Interviewer: The target is a carrier domain-containing protein from Mesobacillus zeae: MDFDIPAGGLYLDTKLKDIDISVLKDVISSFSQDYKPRNDISMNDHLVDDLGIDSIALISLVISLEDHFHINITDDMMVPENFETVSSVSIMINTLLERLHG

The starting design is an 88-residue minibinder: SKEEEIERKMIKRLKFFISFLIKEKAKEYPPEEVEKVIEIVQEDIEKAAKLLSKRYGVPISEEALEEVKEEKAEEAKEVFEEKKKKLQ

Modelled complex:
Amino acid sequence: MDFDIPAGGLYLDTKLKDIDISVLKDVISSFSQDYKPRNDISMNDHLVDDLGIDSIALISLVISLEDHFHINITDDMMVPENFETVSSVSIMINTLLERLHG
Amino acid sequence: SKEEEIERKMIKRLKFFISFLIKEKAKEYPPEEVEKVIEIVQEDIEKAAKLLSKRYGVPISEEALEEVKEEKAEEAKEVFEEKKKKLQ
């Protein structure tokens, strides 16, 4: 089951703006401790505690996210809450894409 | 200059990732092991600086790197002291 539930009541309209969750999970999978496959990654997984992404892997993850989604993660987004879970990362990326594309 | 702006952003990112590391290690290590965490922090600062410099093509000066190490050692001590107070 794909995780495709955005916040709010305009589900179909916001889904057109949402990032491809399978791409996000593929990127995160490549930095997980055991190369946990995309289908085994939950949106509620903690990057460190559940996926084993250490601080060095987190740096590489940030670089890879910027490359795959064509974004620059700005200083105001470099806060711990944005890197807590897979869902936190997804929300951050969507916010940055909305800033770029409106 | 562009290189100075890139270095400043790299240093901000370095500091963020190390603060993230310190907070995660504070969940894992008891307060009496803070010196072990500081050793990990100093090793990871070196590794992180190399990754960032390689990716963005700009070196982080050794003076800036030493300042980050000193700052993060003090931050680790502060974080673990706060943990110790909460366990009382």

Where do they meet?

Designer: Every structure and effect here comes from a computed prediction of the interface, not from measurement. The target offers a largely helical, hydrophobic patch, including Leu58, Ile59, Val62, Ile63, Met78, Pro80 and Phe83, bordered by the acidic Asp49, Glu66, Asp67 and Asp75. The binder meets it with helix 1, which holds positions 12 to 24, and helix 2, which holds 44 to 56. All mutations are in the binder, each mutant built on the best design so far, the baseline.

Interviewer: Take Phe17Leu with Leu51Tyr. Phe17 lies against target Leu58, Ile59, Val62 and Met78, while Leu51 grazes Ile56 and Ser60.

Designer: That is a predicted loss. Tyr51 settles against target Ser60 and Ile63, but Leu17 no longer reaches Val62, so leucine may underfill the ring's space. The hydrogen bond to target Asn72 also passes from binder Arg13 to Lys9.

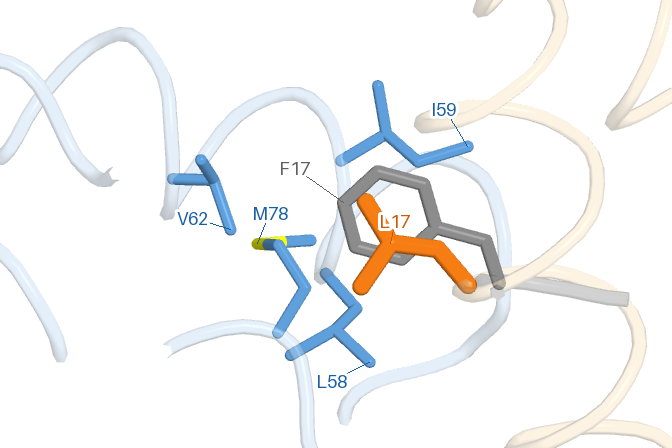
Phe17Leu beside target Leu58, Ile59, Val62 and Met78, with the old side chain gray, the new one orange and target residues blue. These views use one predicted model apiece and draw its polar contacts as dashes; the text goes by what most predictions agree on, which may be fewer bonds.

Interviewer: What about Phe16His, Glu24Gln and Leu52Lys? Phe16 covers target Met78, Val79, Pro80 and Phe83, Glu24 touches Val48 near Asp49, and Leu52 meets Ile59.

Designer: The mutant ranks far worse, and the binder cannot be placed reliably. Putting polar histidine and charged lysine against hydrophobic surface is a plausible cause.

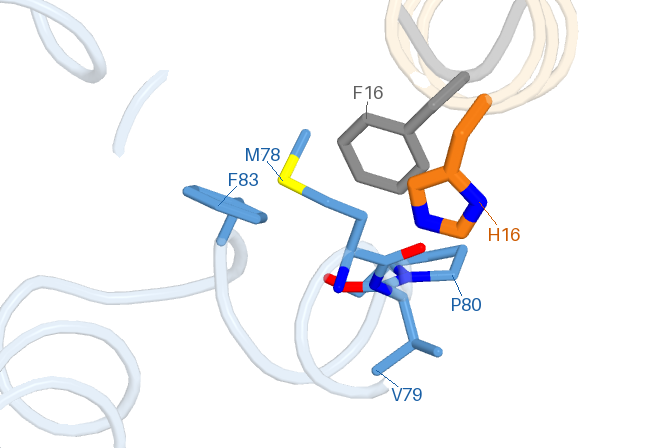
Phe16His, laid onto the baseline's pose, with target Met78, Val79, Pro80 and Phe83.

Interviewer: And Lys23Arg, Asp44Thr and Tyr56Asp? Lys23 brushes target Pro80, Asp44 hydrogen-bonds to Ser55, and Tyr56 to Glu66.

Designer: We expect a weaker binder. Thr44 trades the hydrogen bond for contact with target Ile56, while Arg23 and Asp56 find no lasting partner. Aspartate is short and shares Glu66's charge, which may make it a poor substitute.

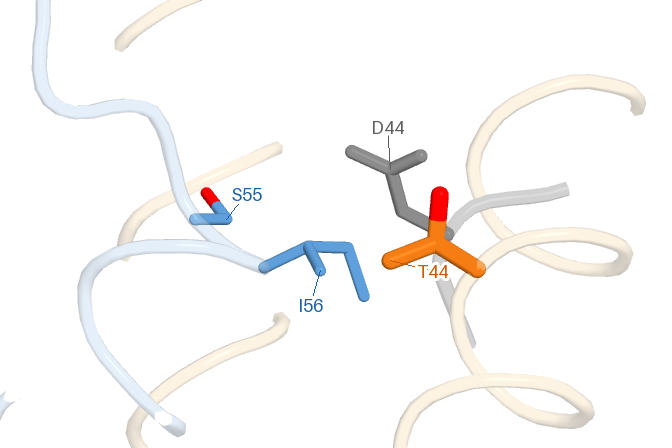
Asp44Thr with target Ser55 and Ile56.

Interviewer: Suppose Leu51Tyr comes with Arg55Ile. Leu51 has only its light contacts, while Arg55 rests on target Ile63 and forms a salt bridge with Asp67.

Designer: This ranks worse. Tyr51 touches target Ile59 and hydrogen-bonds to Ser60, and Ile55 keeps the Ile63 contact. The salt bridge goes, as does binder Arg13's bond to Asn72, and the tyrosine apparently does not compensate.

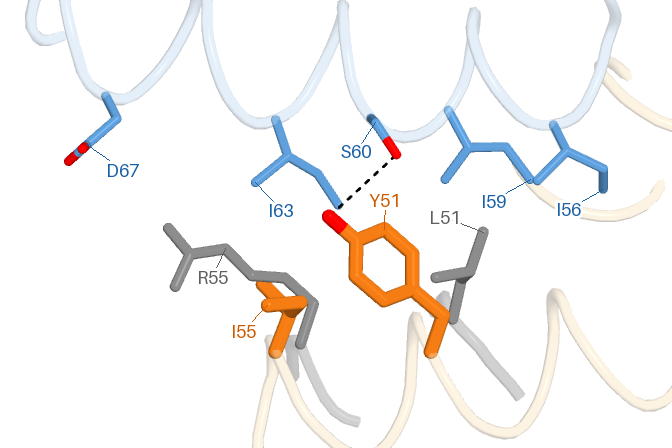
Leu51Tyr and Arg55Ile with target Ile56, Ile59, Ser60, Ile63 and Asp67.

Interviewer: How about Lys12Leu, Arg13Gly and Phe20Tyr? Lys12 pairs with target Asp75. Arg13 pairs with Glu66 and hydrogen-bonds to Asn72 and the Ile73 backbone. Phe20 sits against Val48 and Leu58.

Designer: The predicted loss is large, with no dependable arrangement of the complex. Glycine removes the side chain behind Arg13's polar network and tends to loosen helices, making it a likely contributor.

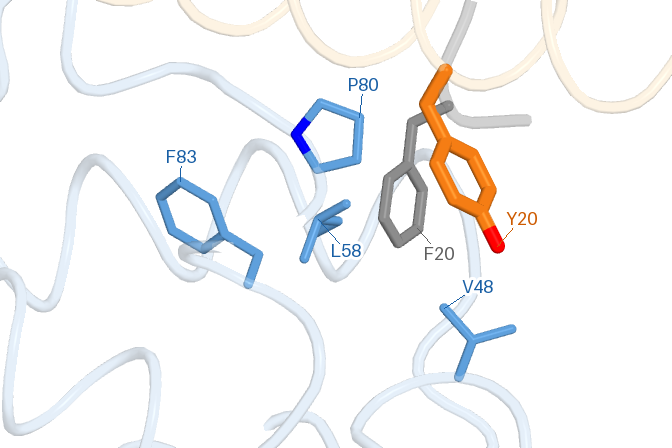
Phe20Tyr with target Val48, Leu58, Pro80 and Phe83.

Interviewer: Consider Phe16Val, Phe17Glu and Lys23Val. Both rings lie on the hydrophobic patch around target Met78, and Lys23 skims Pro80.

Designer: It ranks far worse, and the binder's position becomes uncertain. Valine covers less than a ring, and glutamate brings charge to a surface where burying it is probably costly.

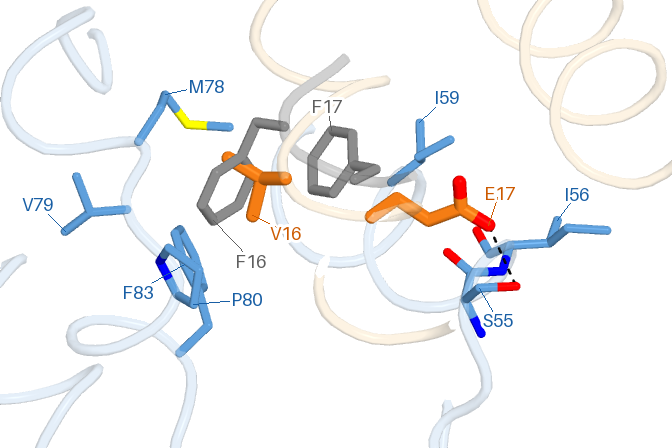
Phe17Glu and Phe16Val with target Ser55, Ile56, Ile59, Met78, Val79, Pro80 and Phe83.

Interviewer: What happens with Phe16Tyr and Phe20Ala? Phe16 spans target Met78, Val79, Pro80 and Phe83, and Phe20 meets Val48 and Leu58.

Designer: A weaker binder is expected. Tyr16 hydrogen-bonds to the target's Val79 backbone but loses Pro80 and Phe83, and Ala20 has no consistent contact. Binder Glu24 and Asp44 lose their partners too. Reduced hydrophobic coverage could explain it.

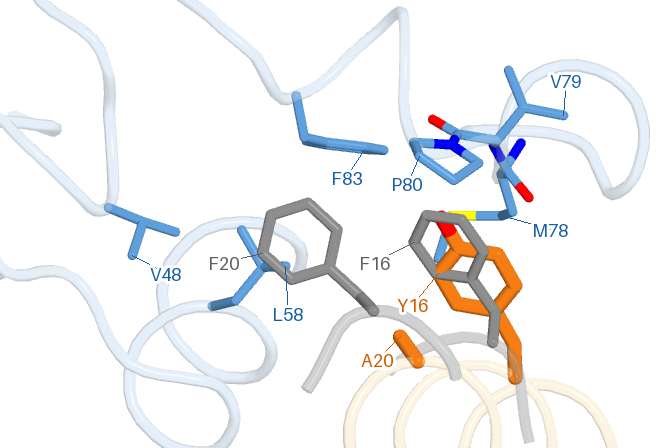
Phe16Tyr and Phe20Ala with target Val48, Leu58, Met78, Val79, Pro80 and Phe83.

Interviewer: Then Phe16Trp with Leu51Glu, changing that same ring and the leucine that grazes target Ile56 and Ser60?

Designer: That brings a large predicted loss. Trp16 contacts target Asp75 and Met78, hydrogen-bonding to the former, but leaves Val79, Pro80 and Phe83. Glu51 bonds to Ser60, while binder Phe20 and Glu24 come off Val48. Tryptophan may be too bulky to sit where phenylalanine does.

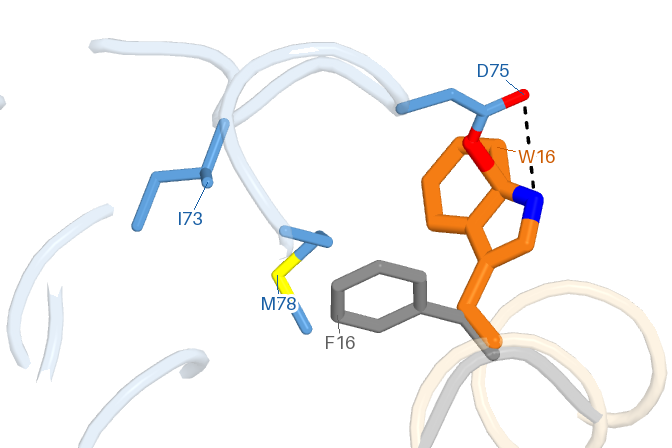
Phe16Trp, with the old binder laid onto the new pose, beside target Ile73, Asp75 and Met78.

Interviewer: Next come Phe20Asn, Leu51Gln and Arg55Leu. Phe20 contacts target Val48 and Leu58, Leu51 is near Ser60, and Arg55 engages Ile63 and Asp67.

Designer: The mutant ranks worse. Asn20 only skims target Ser55, Leu58 and Pro80, and probably suits that mostly nonpolar area poorly. Gln51 bonds to Ser60, and Leu55 keeps Ile63 without the salt bridge. Binder Asp44 loses its hydrogen bond, and Lys9 takes over target Asn72 from Arg13.

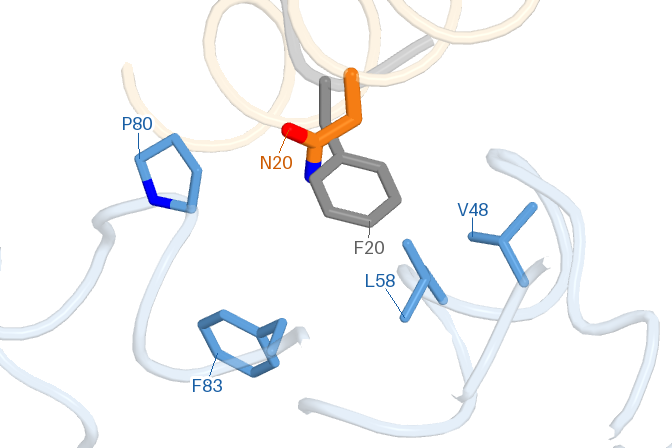
Phe20Asn with target Val48, Leu58, Pro80 and Phe83.

Interviewer: And Phe20Asn with Arg13Ser and Arg55Ala? Besides the ring on target Val48 and Leu58, that replaces the arginines paired with Glu66 and Asp67.

Designer: We expect a much weaker binder, and no trustworthy placement emerges. Phe20Asn accompanies a milder loss in the previous mutant, so shortening both arginines probably adds to the damage.

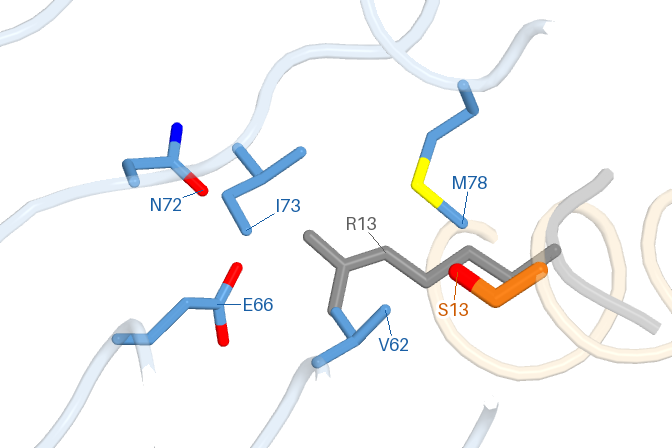
Arg13Ser with target Val62, Glu66, Asn72, Ile73 and Met78.

Interviewer: What of Arg13Glu, Glu24Lys and Arg55Ala? The arginines have those salt bridges, and Glu24 sits near the like charge of target Asp49.

Designer: Far worse in the ranking, with the docking unresolved. Lysine could in principle suit target Asp49, but Glu13 would face Glu66 with the same charge, and Ala55 cannot pair with Asp67.

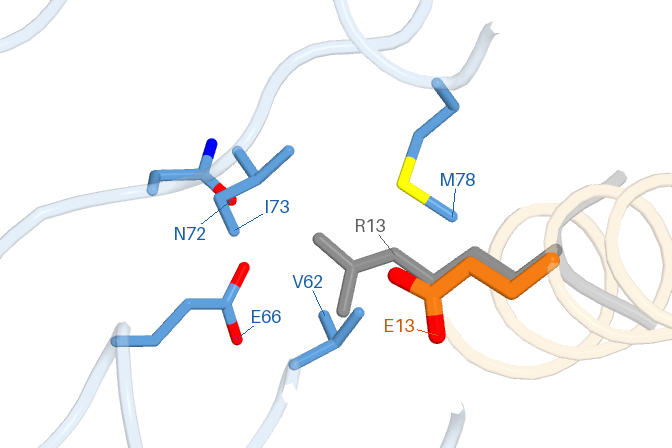
Arg13Glu with target Val62, Glu66, Asn72, Ile73 and Met78.

Interviewer: Take Glu24Ala, Asp44Tyr and Leu52Tyr. The original residues touch target Val48, Ser55 and Ile59, respectively.

Designer: The prediction is a large loss. Tyr44 lies along target Ser55, Ile56 and Ile59, hydrogen-bonding to the backbone of Ser55 and Ile56, and Tyr52 keeps Ile59. Ala24 and binder Phe20 lose Val48. Those changes don't readily explain so large a drop.

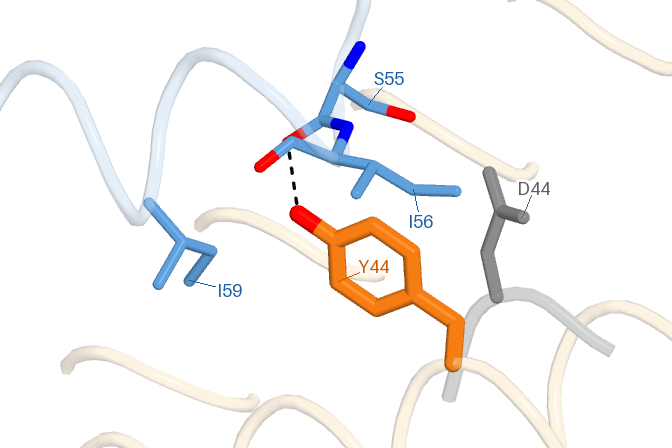
Asp44Tyr with target Ser55, Ile56 and Ile59.

Interviewer: How do Arg13Ala, Phe16Tyr and Glu24Met fare? Arg13 holds target Glu66, Asn72 and Ile73, Phe16 covers the Met78 area, and Glu24 meets Val48.

Designer: They rank far worse. Ala13 makes no stable contact, Tyr16 moves to target Asp75, and Met24 meets Leu58. Binder Phe20 swaps Val48 for Val79, and Leu52 loses Ile59. This suggests the binder shifts, perhaps for want of the arginine's anchoring.

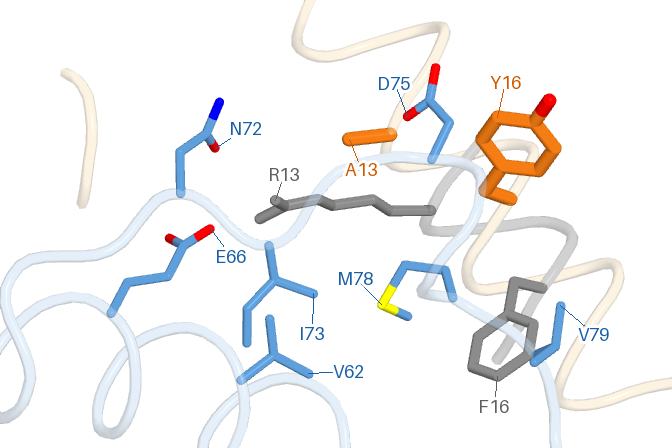
Phe16Tyr and Arg13Ala with target Val62, Glu66, Asn72, Ile73, Asp75, Met78 and Val79.

Interviewer: What about Lys12Phe and Leu51Ile? Lys12 forms a salt bridge with target Asp75, and Leu51 brushes Ile56 and Ser60.

Designer: This is a predicted gain, and both mutations enter the baseline. Phe12 lies against target Asp75 and Met78, while Ile51 lightly touches Ile56, Ile59, Ser60 and Ile63. Binder Asp44 loses its bond to Ser55. Extra hydrophobic coverage may outweigh the lost polar contacts, though neither mutation can be credited alone.

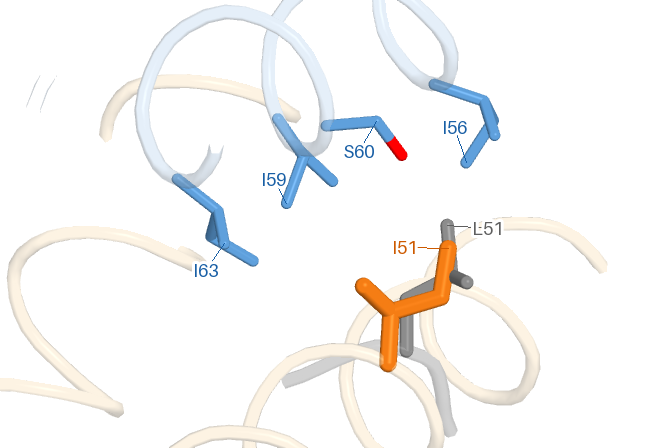
Leu51Ile with target Ile56, Ile59, Ser60 and Ile63.

Interviewer: On that baseline, consider Phe20Leu and Arg55His. Phe20 contacts target Val48 and Leu58, and Arg55 contacts Ile63 and Asp67.

Designer: It is expected to be a stronger binder, so both are kept. Leu20 rests on target Pro80, and His55 retains Ile63 without the salt bridge. Binder Arg13 gains contact with Met78, and Leu21 a backbone hydrogen bond with Ser55. Leucine, smaller but still hydrophobic, may let helix 1 seat better.

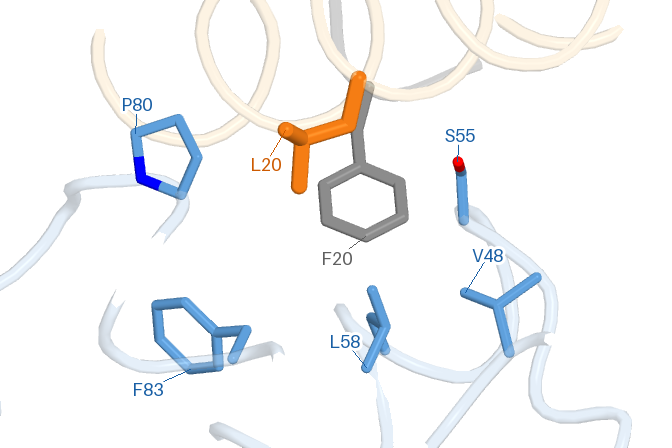
Phe20Leu with target Val48, Ser55, Leu58, Pro80 and Phe83.

Interviewer: And Arg13His, Phe16Tyr and Glu24Lys? Arg13 now engages target Glu66, Ile73 and Met78, Phe16 keeps its original contacts, and Glu24 just reaches Val48.

Designer: A large predicted loss follows. Tyr16 preserves the ring's contacts and bonds to the target's Val79 backbone, and Lys24 leans on Val48. His13 keeps Ile73 and Met78 but not Glu66, which binder Lys9 picks up, and Leu20 leaves Pro80. Lys9 may be an inadequate substitute for the arginine.

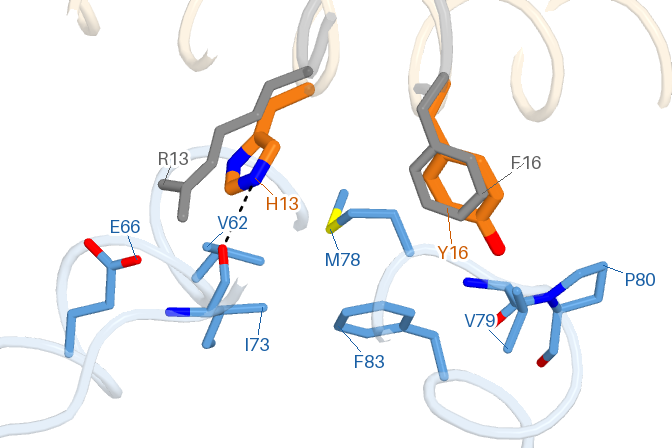
Phe16Tyr and Arg13His with target Val62, Glu66, Ile73, Met78, Val79, Pro80 and Phe83.

Interviewer: Then Phe17Leu, Asp44Glu and Tyr56Lys? Phe17 touches target Leu58, Ile59, Val62 and Met78, Asp44 now rests on Ile56, and Tyr56 grazes Glu66.

Designer: This mutant ranks far worse. Leu17 loses target Val62 and Met78, again suggesting that leucine underfills the space. Glu44 keeps Ile56, Lys56 finds no regular partner, and binder Leu21's backbone bond disappears.

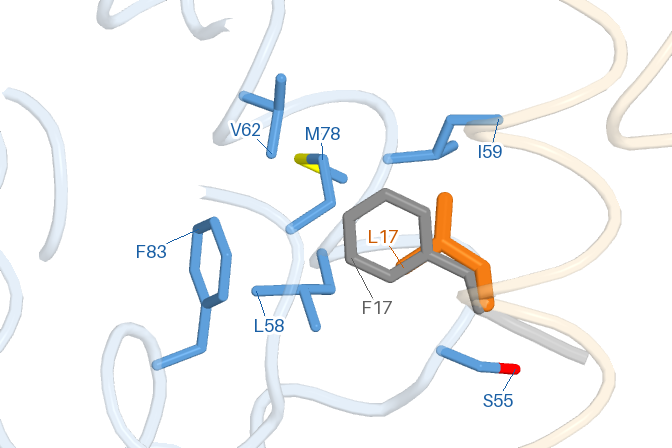
Phe17Leu with target Ser55, Leu58, Ile59, Val62, Met78 and Phe83.

Interviewer: What about Leu21Gly, Ala48Gly and Val58Leu? Leu21 touches and hydrogen-bonds to target Ser55, Ala48 skims Ile56 and Ile59, and binder Val58, in a loop, has no persistent target contact.

Designer: It ranks better and becomes the baseline. Gly21 only brushes target Ser55, Gly48 keeps the light contacts, and the binder's new Leu58 still has no partner. Binder Phe17, however, now also reaches target Phe83. The glycines may allow a closer approach, but the contacts don't establish that.

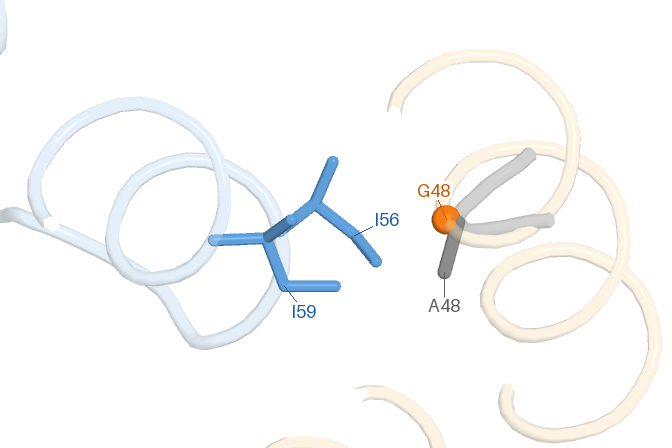
Ala48Gly with target Ile56 and Ile59.

Interviewer: Which design comes out best overall?

Designer: That one, carrying Lys12Phe, Phe20Leu, Leu21Gly, Ala48Gly, Leu51Ile, Arg55His and Val58Leu. It ranks far better than the start, with a confidently predicted interface, though whether it really binds is unknown.

Its sequence is: SKEEEIERKMIFRLKFFISLGIKEKAKEYPPEEVEKVIEIVQEDIEKGAKILSKHYGLPISEEALEEVKEEKAEEAKEVFEEKKKKLQ

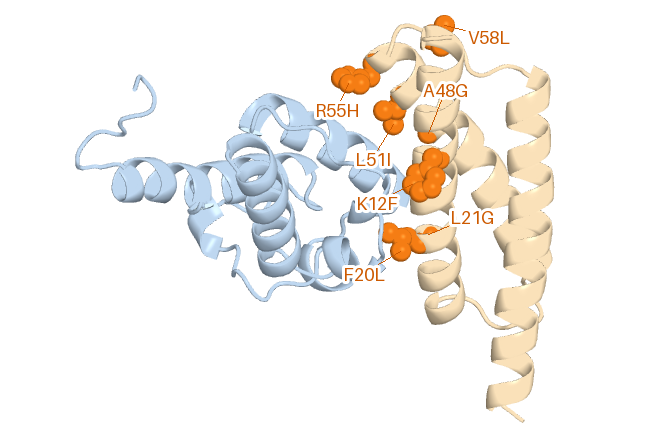
The whole final complex, with the target pale blue, the binder pale orange and side chains that differ from the start as orange spheres.

Interviewer: So what does this target want from a binder?

Designer: The predictions favor a hydrophobic center on helix 1: Phe16 over target Met78, Val79, Pro80 and Phe83, and Phe17 over Leu58, Ile59, Val62, Met78 and Phe83. Beside them they favor Arg13, long and positive, reaching target Glu66 and the Ile73 backbone. Every mutant replacing one of these ranks worse, though always with other mutations present.

Around that center, they favor binder Phe12 against target Met78, Leu20 against Pro80, Leu52 against Ile59 and His55 against Ile63, with isoleucine at binder position 51 and glycines at 21 and 48. The original salt bridges from 12 and 55 appear dispensable, although in the final design binder Arg8 pairs with target Asp75. Glu24 stays despite nearby target Asp49, since no mutant changing it ranks better.

The predictions argue against shortening Arg13 or reversing its charge, resizing the central rings, and putting polar or charged side chains on the hydrophobic patch. They also caution against adding bulk or hydrogen bonds at the edges at the expense of that central fit.